Researcher: The site on this peptidyl-prolyl cis-trans isomerase, from a Planctomycetaceae bacterium, mixes aromatic rings with exposed backbone and charged side chains. How can a nanobody cover the greasy parts without stranding polar groups away from water?

The target sequence is: MDADAPKEFSTTASGLQYRILRKSDQIKPTAAGIVVVHYRGRLSDGTVFVNSYEGGKPQQVALGKTIQGWQEGLQLIGRGGLIDLKIPPELAYGEAGFVDFSIPPNAVLRYRIELIDVR

The starting nanobody is: QVQLVESGGGLVQAGGSLRLSCAASGNLDDVLAMGWYRQTPGSQRELVATIALSFGFGAGNTNYVDSVKGRFTISGDNAKNTVYLQMSSLKPEDTAVYYCNLVQRVGNGVTLERYWGQGTQVTVSS

Modeller: All structures and binding outcomes here are computed, not measured. Numbering is sequential along each chain, not an antibody scheme. Each candidate changes the nanobody and is compared with the running best, initially the starting design.

Researcher: What happens with Asp29Tyr/Val103Leu/Arg114Lys?

Modeller: Predicted binding is weaker. In the starting design, CDR1 Asp29 grazes target Lys65, while in CDR3 Val103 rests on target Phe98 and Arg114 forms a salt bridge with target Asp100. The candidate has no reliable modelled placement, so its contacts are unknown and no single change can be blamed.

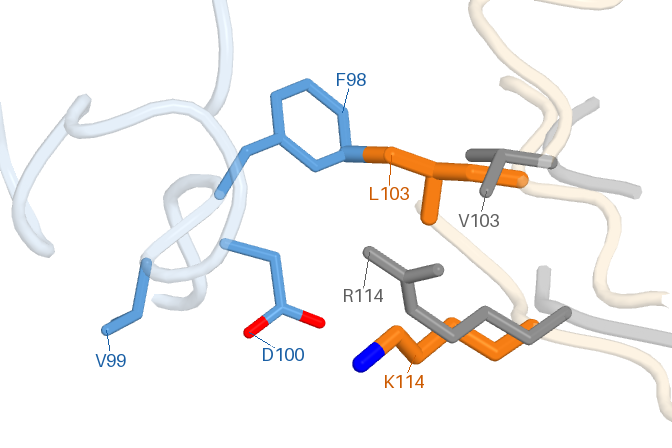
Val103Leu and Arg114Lys near target Phe98, Val99 and Asp100, with old side chains gray, new ones orange and target residues blue. Each close-up shows one of several predicted models, with close polar atoms joined by dashes; the text goes by what most predictions agree on, which may be fewer bonds.

Researcher: And Arg114Ser alone?

Modeller: That is a predicted loss, with an uncertain binding geometry. Serine has neither arginine's reach nor its charge, so losing the salt bridge to target Asp100 is the likely cause.

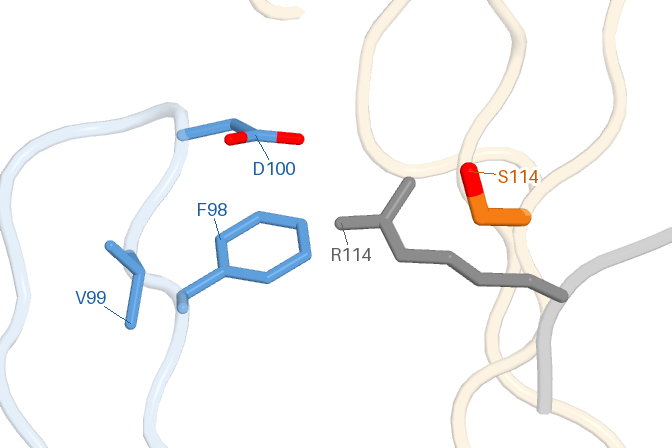
Arg114Ser beside target Phe98, Val99 and Asp100.

Researcher: How does Phe57Trp/Arg114Lys fare?

Modeller: It is predicted to weaken binding, and again the complex is poorly defined. Phe57, in CDR2, sits among target Phe49, Tyr93, Phe98, Phe101 and Ile103. Tryptophan may crowd that hydrophobic pocket, or lysine may pair less well with target Asp100; the effects cannot be separated.

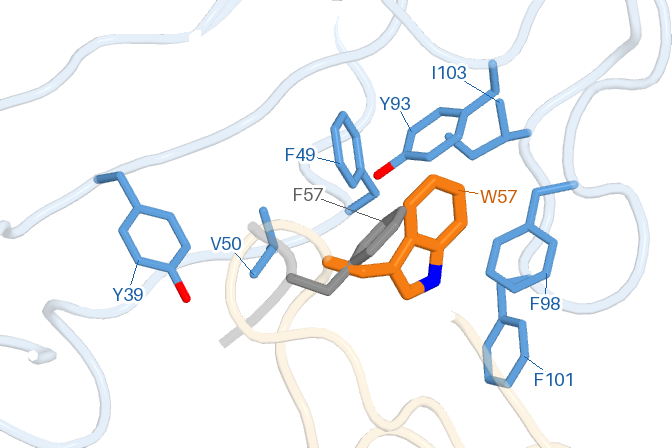
Phe57Trp among target Phe49, Tyr93, Phe98, Phe101 and Ile103.

Researcher: What about Phe55Pro, also in CDR2?

Modeller: It is predicted to be tolerated, with no real gain. Proline keeps the backbone hydrogen bond to target Tyr39 and the contact with Val61, but drops Gln60. Binder Arg105 gains a hydrogen bond to the backbone of target Thr66. The ring seems dispensable in this setting, but the starting design remains the running best.

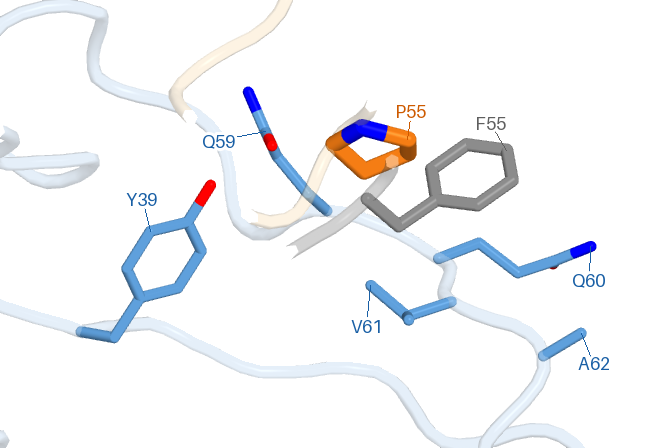
Phe55Pro near target Tyr39, Gln60 and Val61.

Researcher: What does Asn108Lys/Leu112Met do in CDR3?

Modeller: It gives a predicted gain and becomes the running best. Lys108 keeps asparagine's backbone hydrogen bond to target Gln68, and Met112 lies against target Tyr93 and Phe98, as leucine does. Flexible methionine might fit the rings better, but the unchanged contacts do not explain the gain or say which change earns it.

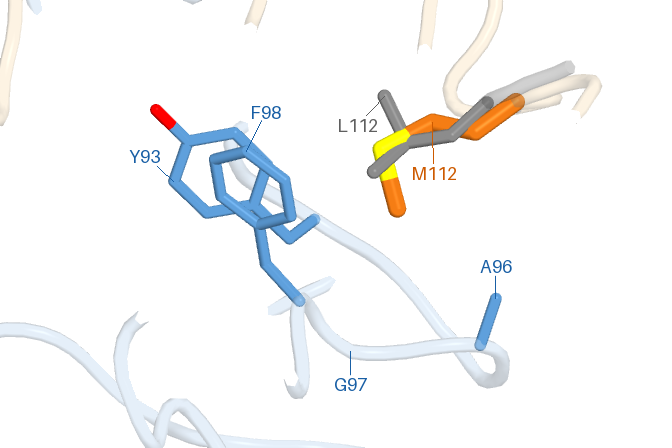
Leu112Met beside target Tyr93 and Phe98.

Researcher: And Val103Lys on that design?

Modeller: This is predicted to be harmful, leaving no trustworthy arrangement of the complex. Valine offers target Phe98 a compact nonpolar surface. Lysine is longer and charged, and may be hard to accommodate away from water.

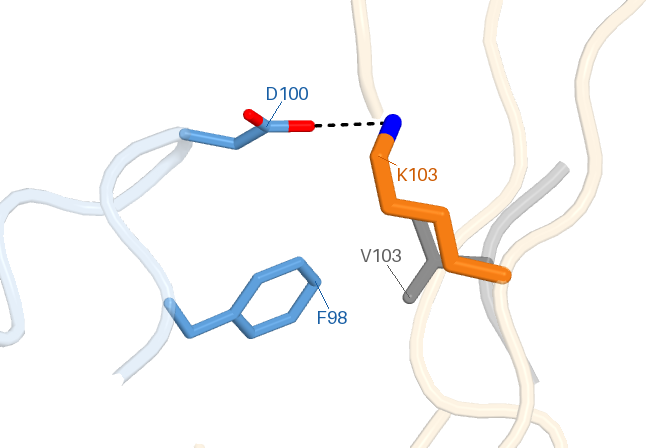
Val103Lys near target Phe98 and Asp100.

Researcher: What comes of Ala33Gln in CDR1?

Modeller: Predicted binding is far weaker. Ala33 also touches target Phe98, and a larger, polar amide plausibly lacks room there. That is an inference, since the candidate's position on the target is unresolved.

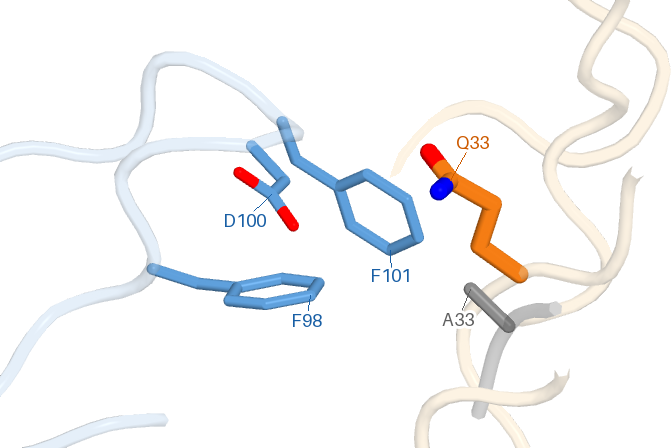
Ala33Gln near target Phe98, Asp100 and Phe101.

Researcher: How about Phe55Arg?

Modeller: It is a large predicted loss, without a dependable binding mode. In the running best, Phe55 lies against target Val37, Tyr39, Gln59, Val61 and Trp70. That mostly nonpolar patch offers little to compensate a buried charge, which may be why arginine fares so much worse than proline.

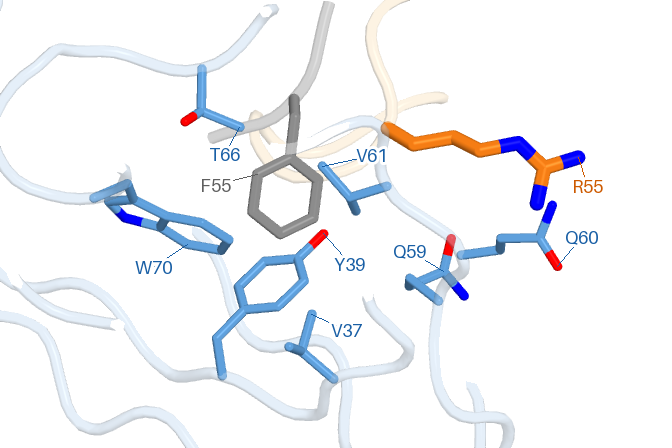
Phe55Arg among target Val37, Tyr39, Gln59, Val61 and Trp70.

Researcher: And Phe55Ile/Met112Val?

Modeller: The pair is predicted to be harmless but no improvement, so it is not kept. Ile55 touches target Tyr39, Gln59 and Val61 and makes a backbone hydrogen bond to Tyr39, but lacks the Val37 and Trp70 contacts. Val112 falls short of target Tyr93 and Phe98, and binder Thr50 loses contact with target Asp100. Either these losses cost little or the changes offset each other.

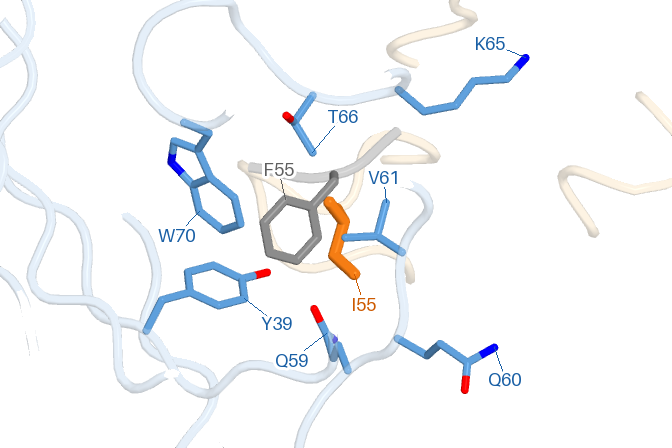
Phe55Ile near target Tyr39, Gln59, Val61 and Trp70.

Researcher: What does Gly56Asp do in CDR2?

Modeller: It is predicted to strengthen binding greatly, and is carried forward. Glycine offers only a backbone hydrogen bond to target Tyr111. Aspartate instead lies against target Tyr93 and hydrogen bonds to it, a natural pairing of carboxylate and phenol that probably anchors the loop.

Elsewhere, binder Asp29 gains a salt bridge with target Lys65, binder Arg105 bonds to that lysine's backbone, and binder Asn63 meets target Phe101. Binder Gly58 loses its backbone bond to target Tyr39.

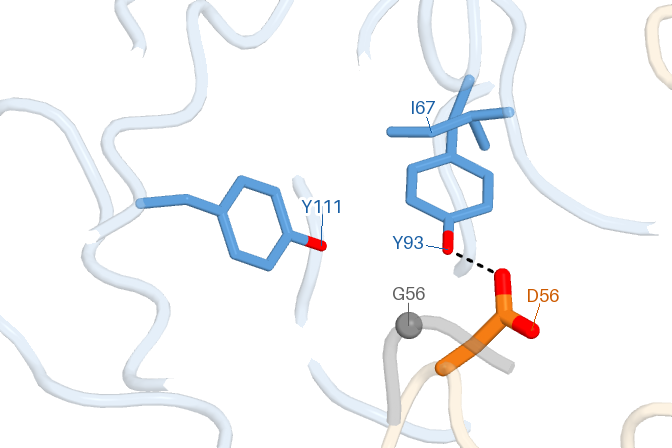
Gly56Asp with target Ile67, Tyr93 and Tyr111.

Researcher: What about Phe57Tyr/Gly109Glu?

Modeller: Together they are predicted to be very damaging. Tyr57 has the same pocket neighbours as phenylalanine, and CDR3 position 109 makes no lasting contact before or after. Binder Asp56 and Gly58 gain backbone bonds to target Tyr111 and Tyr39, while binder Phe55 loses its packing against target Tyr39, Thr66 and Trp70. A buried hydroxyl might shift the loop, but replacing the flexible glycine could also matter.

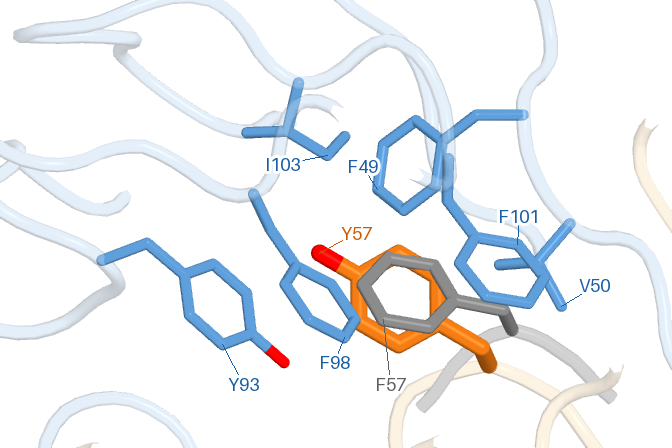
Phe57Tyr among target Phe49, Tyr93, Phe98, Phe101 and Ile103.

Researcher: How does Phe55Pro fare with Asp56 present?

Modeller: Now it is a predicted loss. Proline keeps the backbone bond to target Tyr39 and touches Val61, but gives up the ring's packing against Tyr39, Thr66 and Trp70. Binder Ala33, Phe57 and Asn63 also lose contact with target Phe98, Phe49 and Phe101, respectively. Proline's effect apparently depends on its neighbours.

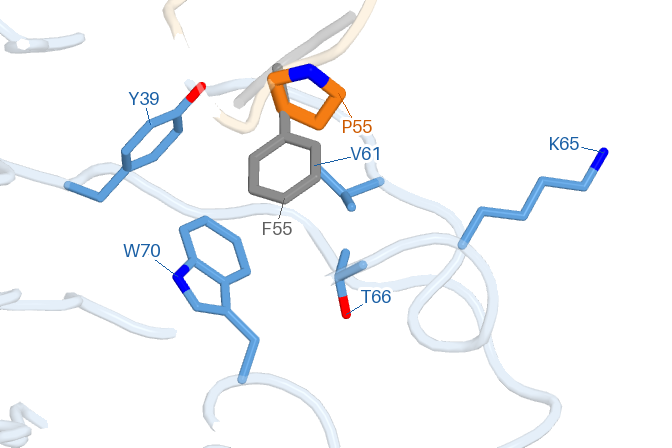
Phe55Pro near target Tyr39, Val61, Thr66 and Trp70.

Researcher: And Phe55Pro/Phe57Leu?

Modeller: Predicted binding is stronger, making this the running best. Pro55 makes the same reduced contacts. Leu57 keeps target Tyr93, Phe98 and Phe101 but not Phe49 or Ile103. Binder Asp56 now touches target Ile67 and hydrogen bonds to its backbone, and binder Ala33 meets target Phe101. Binder Asn63 loses that ring, and Arg105 loses its bond to the backbone of target Lys65.

Because proline alone is a predicted loss, leucine makes the difference, at least beside proline. Its smaller size may let the loop settle more favorably.

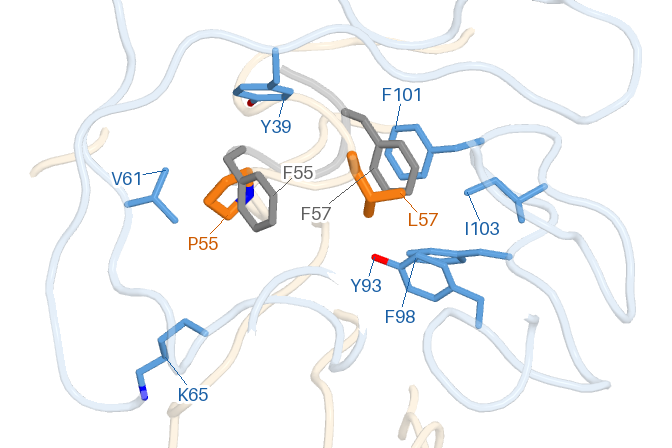
Phe55Pro and Phe57Leu near target Tyr39, Val61, Tyr93, Phe98 and Phe101.

Researcher: What happens with Pro55Ala/Asn101Tyr/Gln104Lys?

Modeller: The combination is predicted to be advantageous and is kept. Ala55 retains the Tyr39 bond and Val61 contact on the target and adds Trp70. In CDR3, Asn101 only brushes target Asp100, whereas Tyr101 rests against it and forms a hydrogen bond. Position 104 stays clear of the target, and binder Asp29 loses a backbone bond to target Lys65. Alanine and tyrosine are both plausible contributors, but neither is isolated.

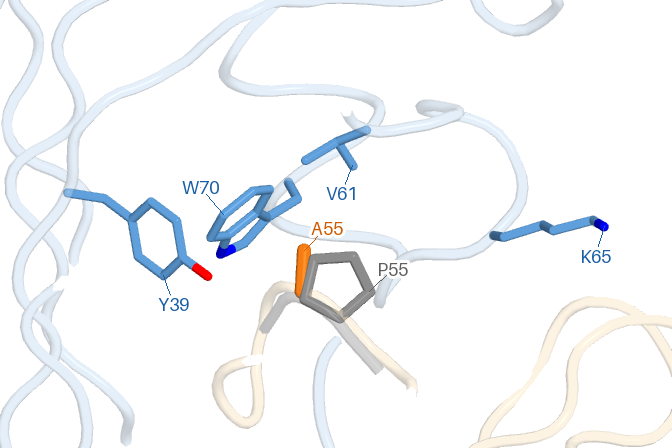
Pro55Ala near target Tyr39, Val61 and Trp70.

Researcher: And Gly58Ala/Tyr101Asp?

Modeller: That is predicted to weaken binding sharply. Asp101 replaces the hydrogen bond with a negative charge close to target Asp100, so repulsion is a likely factor. In CDR2, Gly58 only skims target Tyr39 and Val50; Ala58 presses against Val50, and binder Ala55 loses target Trp70. The added methyl may therefore share the blame.

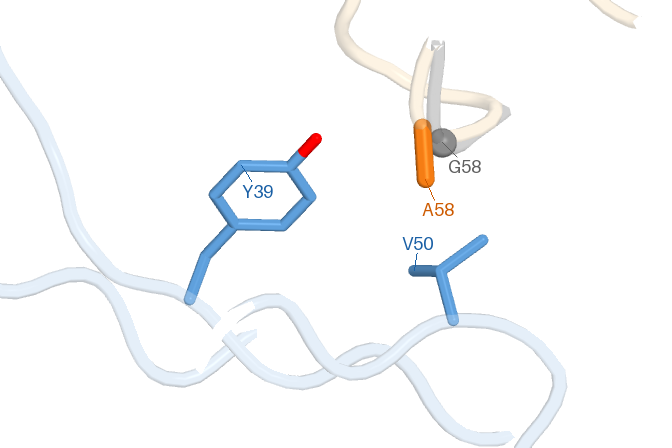
Gly58Ala beside target Tyr39 and Val50.

Researcher: What about Tyr101Ile/Lys108Thr?

Modeller: It is predicted to be harmful. Ile101 hardly reaches target Asp100 and has no side-chain hydrogen bond to offer. Thr108 preserves the backbone bond to target Gln68, and binder Thr50 gains one to the backbone of target Asp100. Losing tyrosine's interaction is the more visible explanation, though the lysine could matter too.

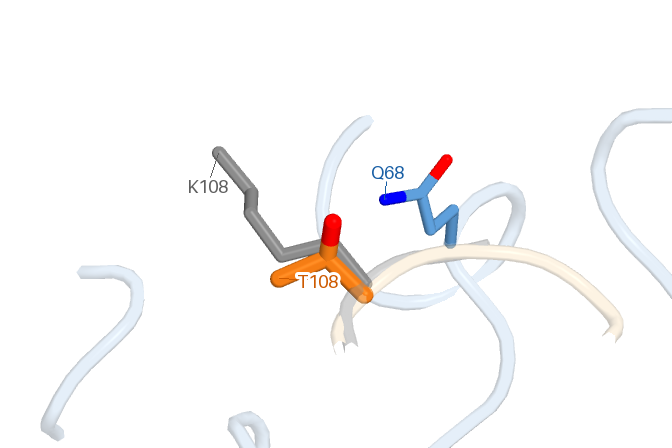
Lys108Thr beside target Gln68.

Researcher: How does Leu32Met fare in CDR1?

Modeller: Predicted binding is essentially unchanged, so leucine stays. Met32 keeps the contact with target Phe98 and adds Tyr93, but binder Met112 loses Tyr93. One methionine seems simply to take over from the other.

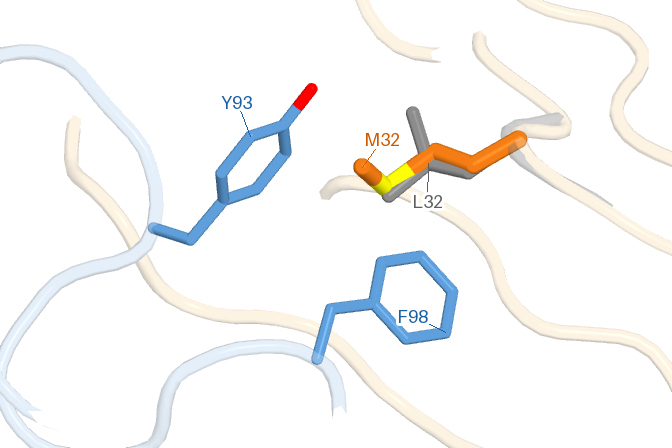
Leu32Met beside target Tyr93 and Phe98.

Researcher: Which design is best overall?

Modeller: The one carrying Phe55Ala/Gly56Asp/Phe57Leu/Asn101Tyr/Gln104Lys/Asn108Lys/Leu112Met. Its predicted binding is far stronger than the starting design's, and its interface is modelled with confidence.

Its sequence is: QVQLVESGGGLVQAGGSLRLSCAASGNLDDVLAMGWYRQTPGSQRELVATIALSADLGAGNTNYVDSVKGRFTISGDNAKNTVYLQMSSLKPEDTAVYYCYLVKRVGKGVTMERYWGQGTQVTVSS

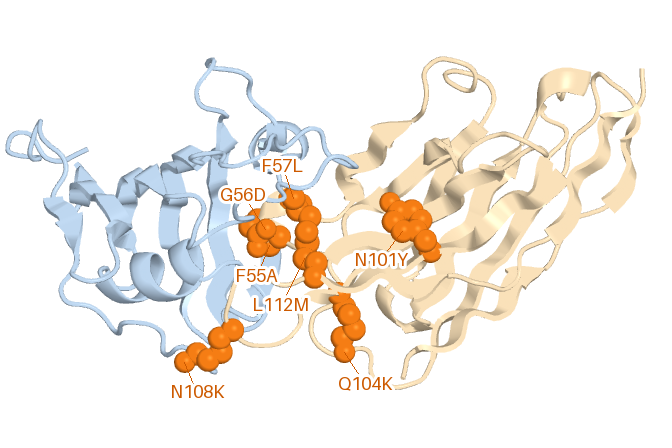
The whole final complex, with the target pale blue, the binder pale orange and side chains that differ from the start as orange spheres.

Researcher: So what does this target want from a binder?

Modeller: The predictions favor nonpolar cover for target Tyr93, Phe98 and Phe101, supplied by binder Leu32, Ala33, Leu57, Val103 and Met112. They favor aspartate at binder position 56, which in the final model hydrogen bonds to target Tyr93 and the Ile67 backbone, and through its own backbone to Tyr111. Binder position 55 suits a nonpolar residue whose backbone can bond to target Tyr39, with the best size depending on its neighbours. Target Asp100 is best met by a positive charge and hydrogen bond donors, here binder Arg114, Tyr101 and framework Tyr37.

On the binder, the predictions disfavor arginine at 55, lysine at 103, glutamine at 33 and serine at 114. Larger rings at 57, alanine at 58, and aspartate or isoleucine at 101 also look unfavorable, though that evidence comes only from combined changes.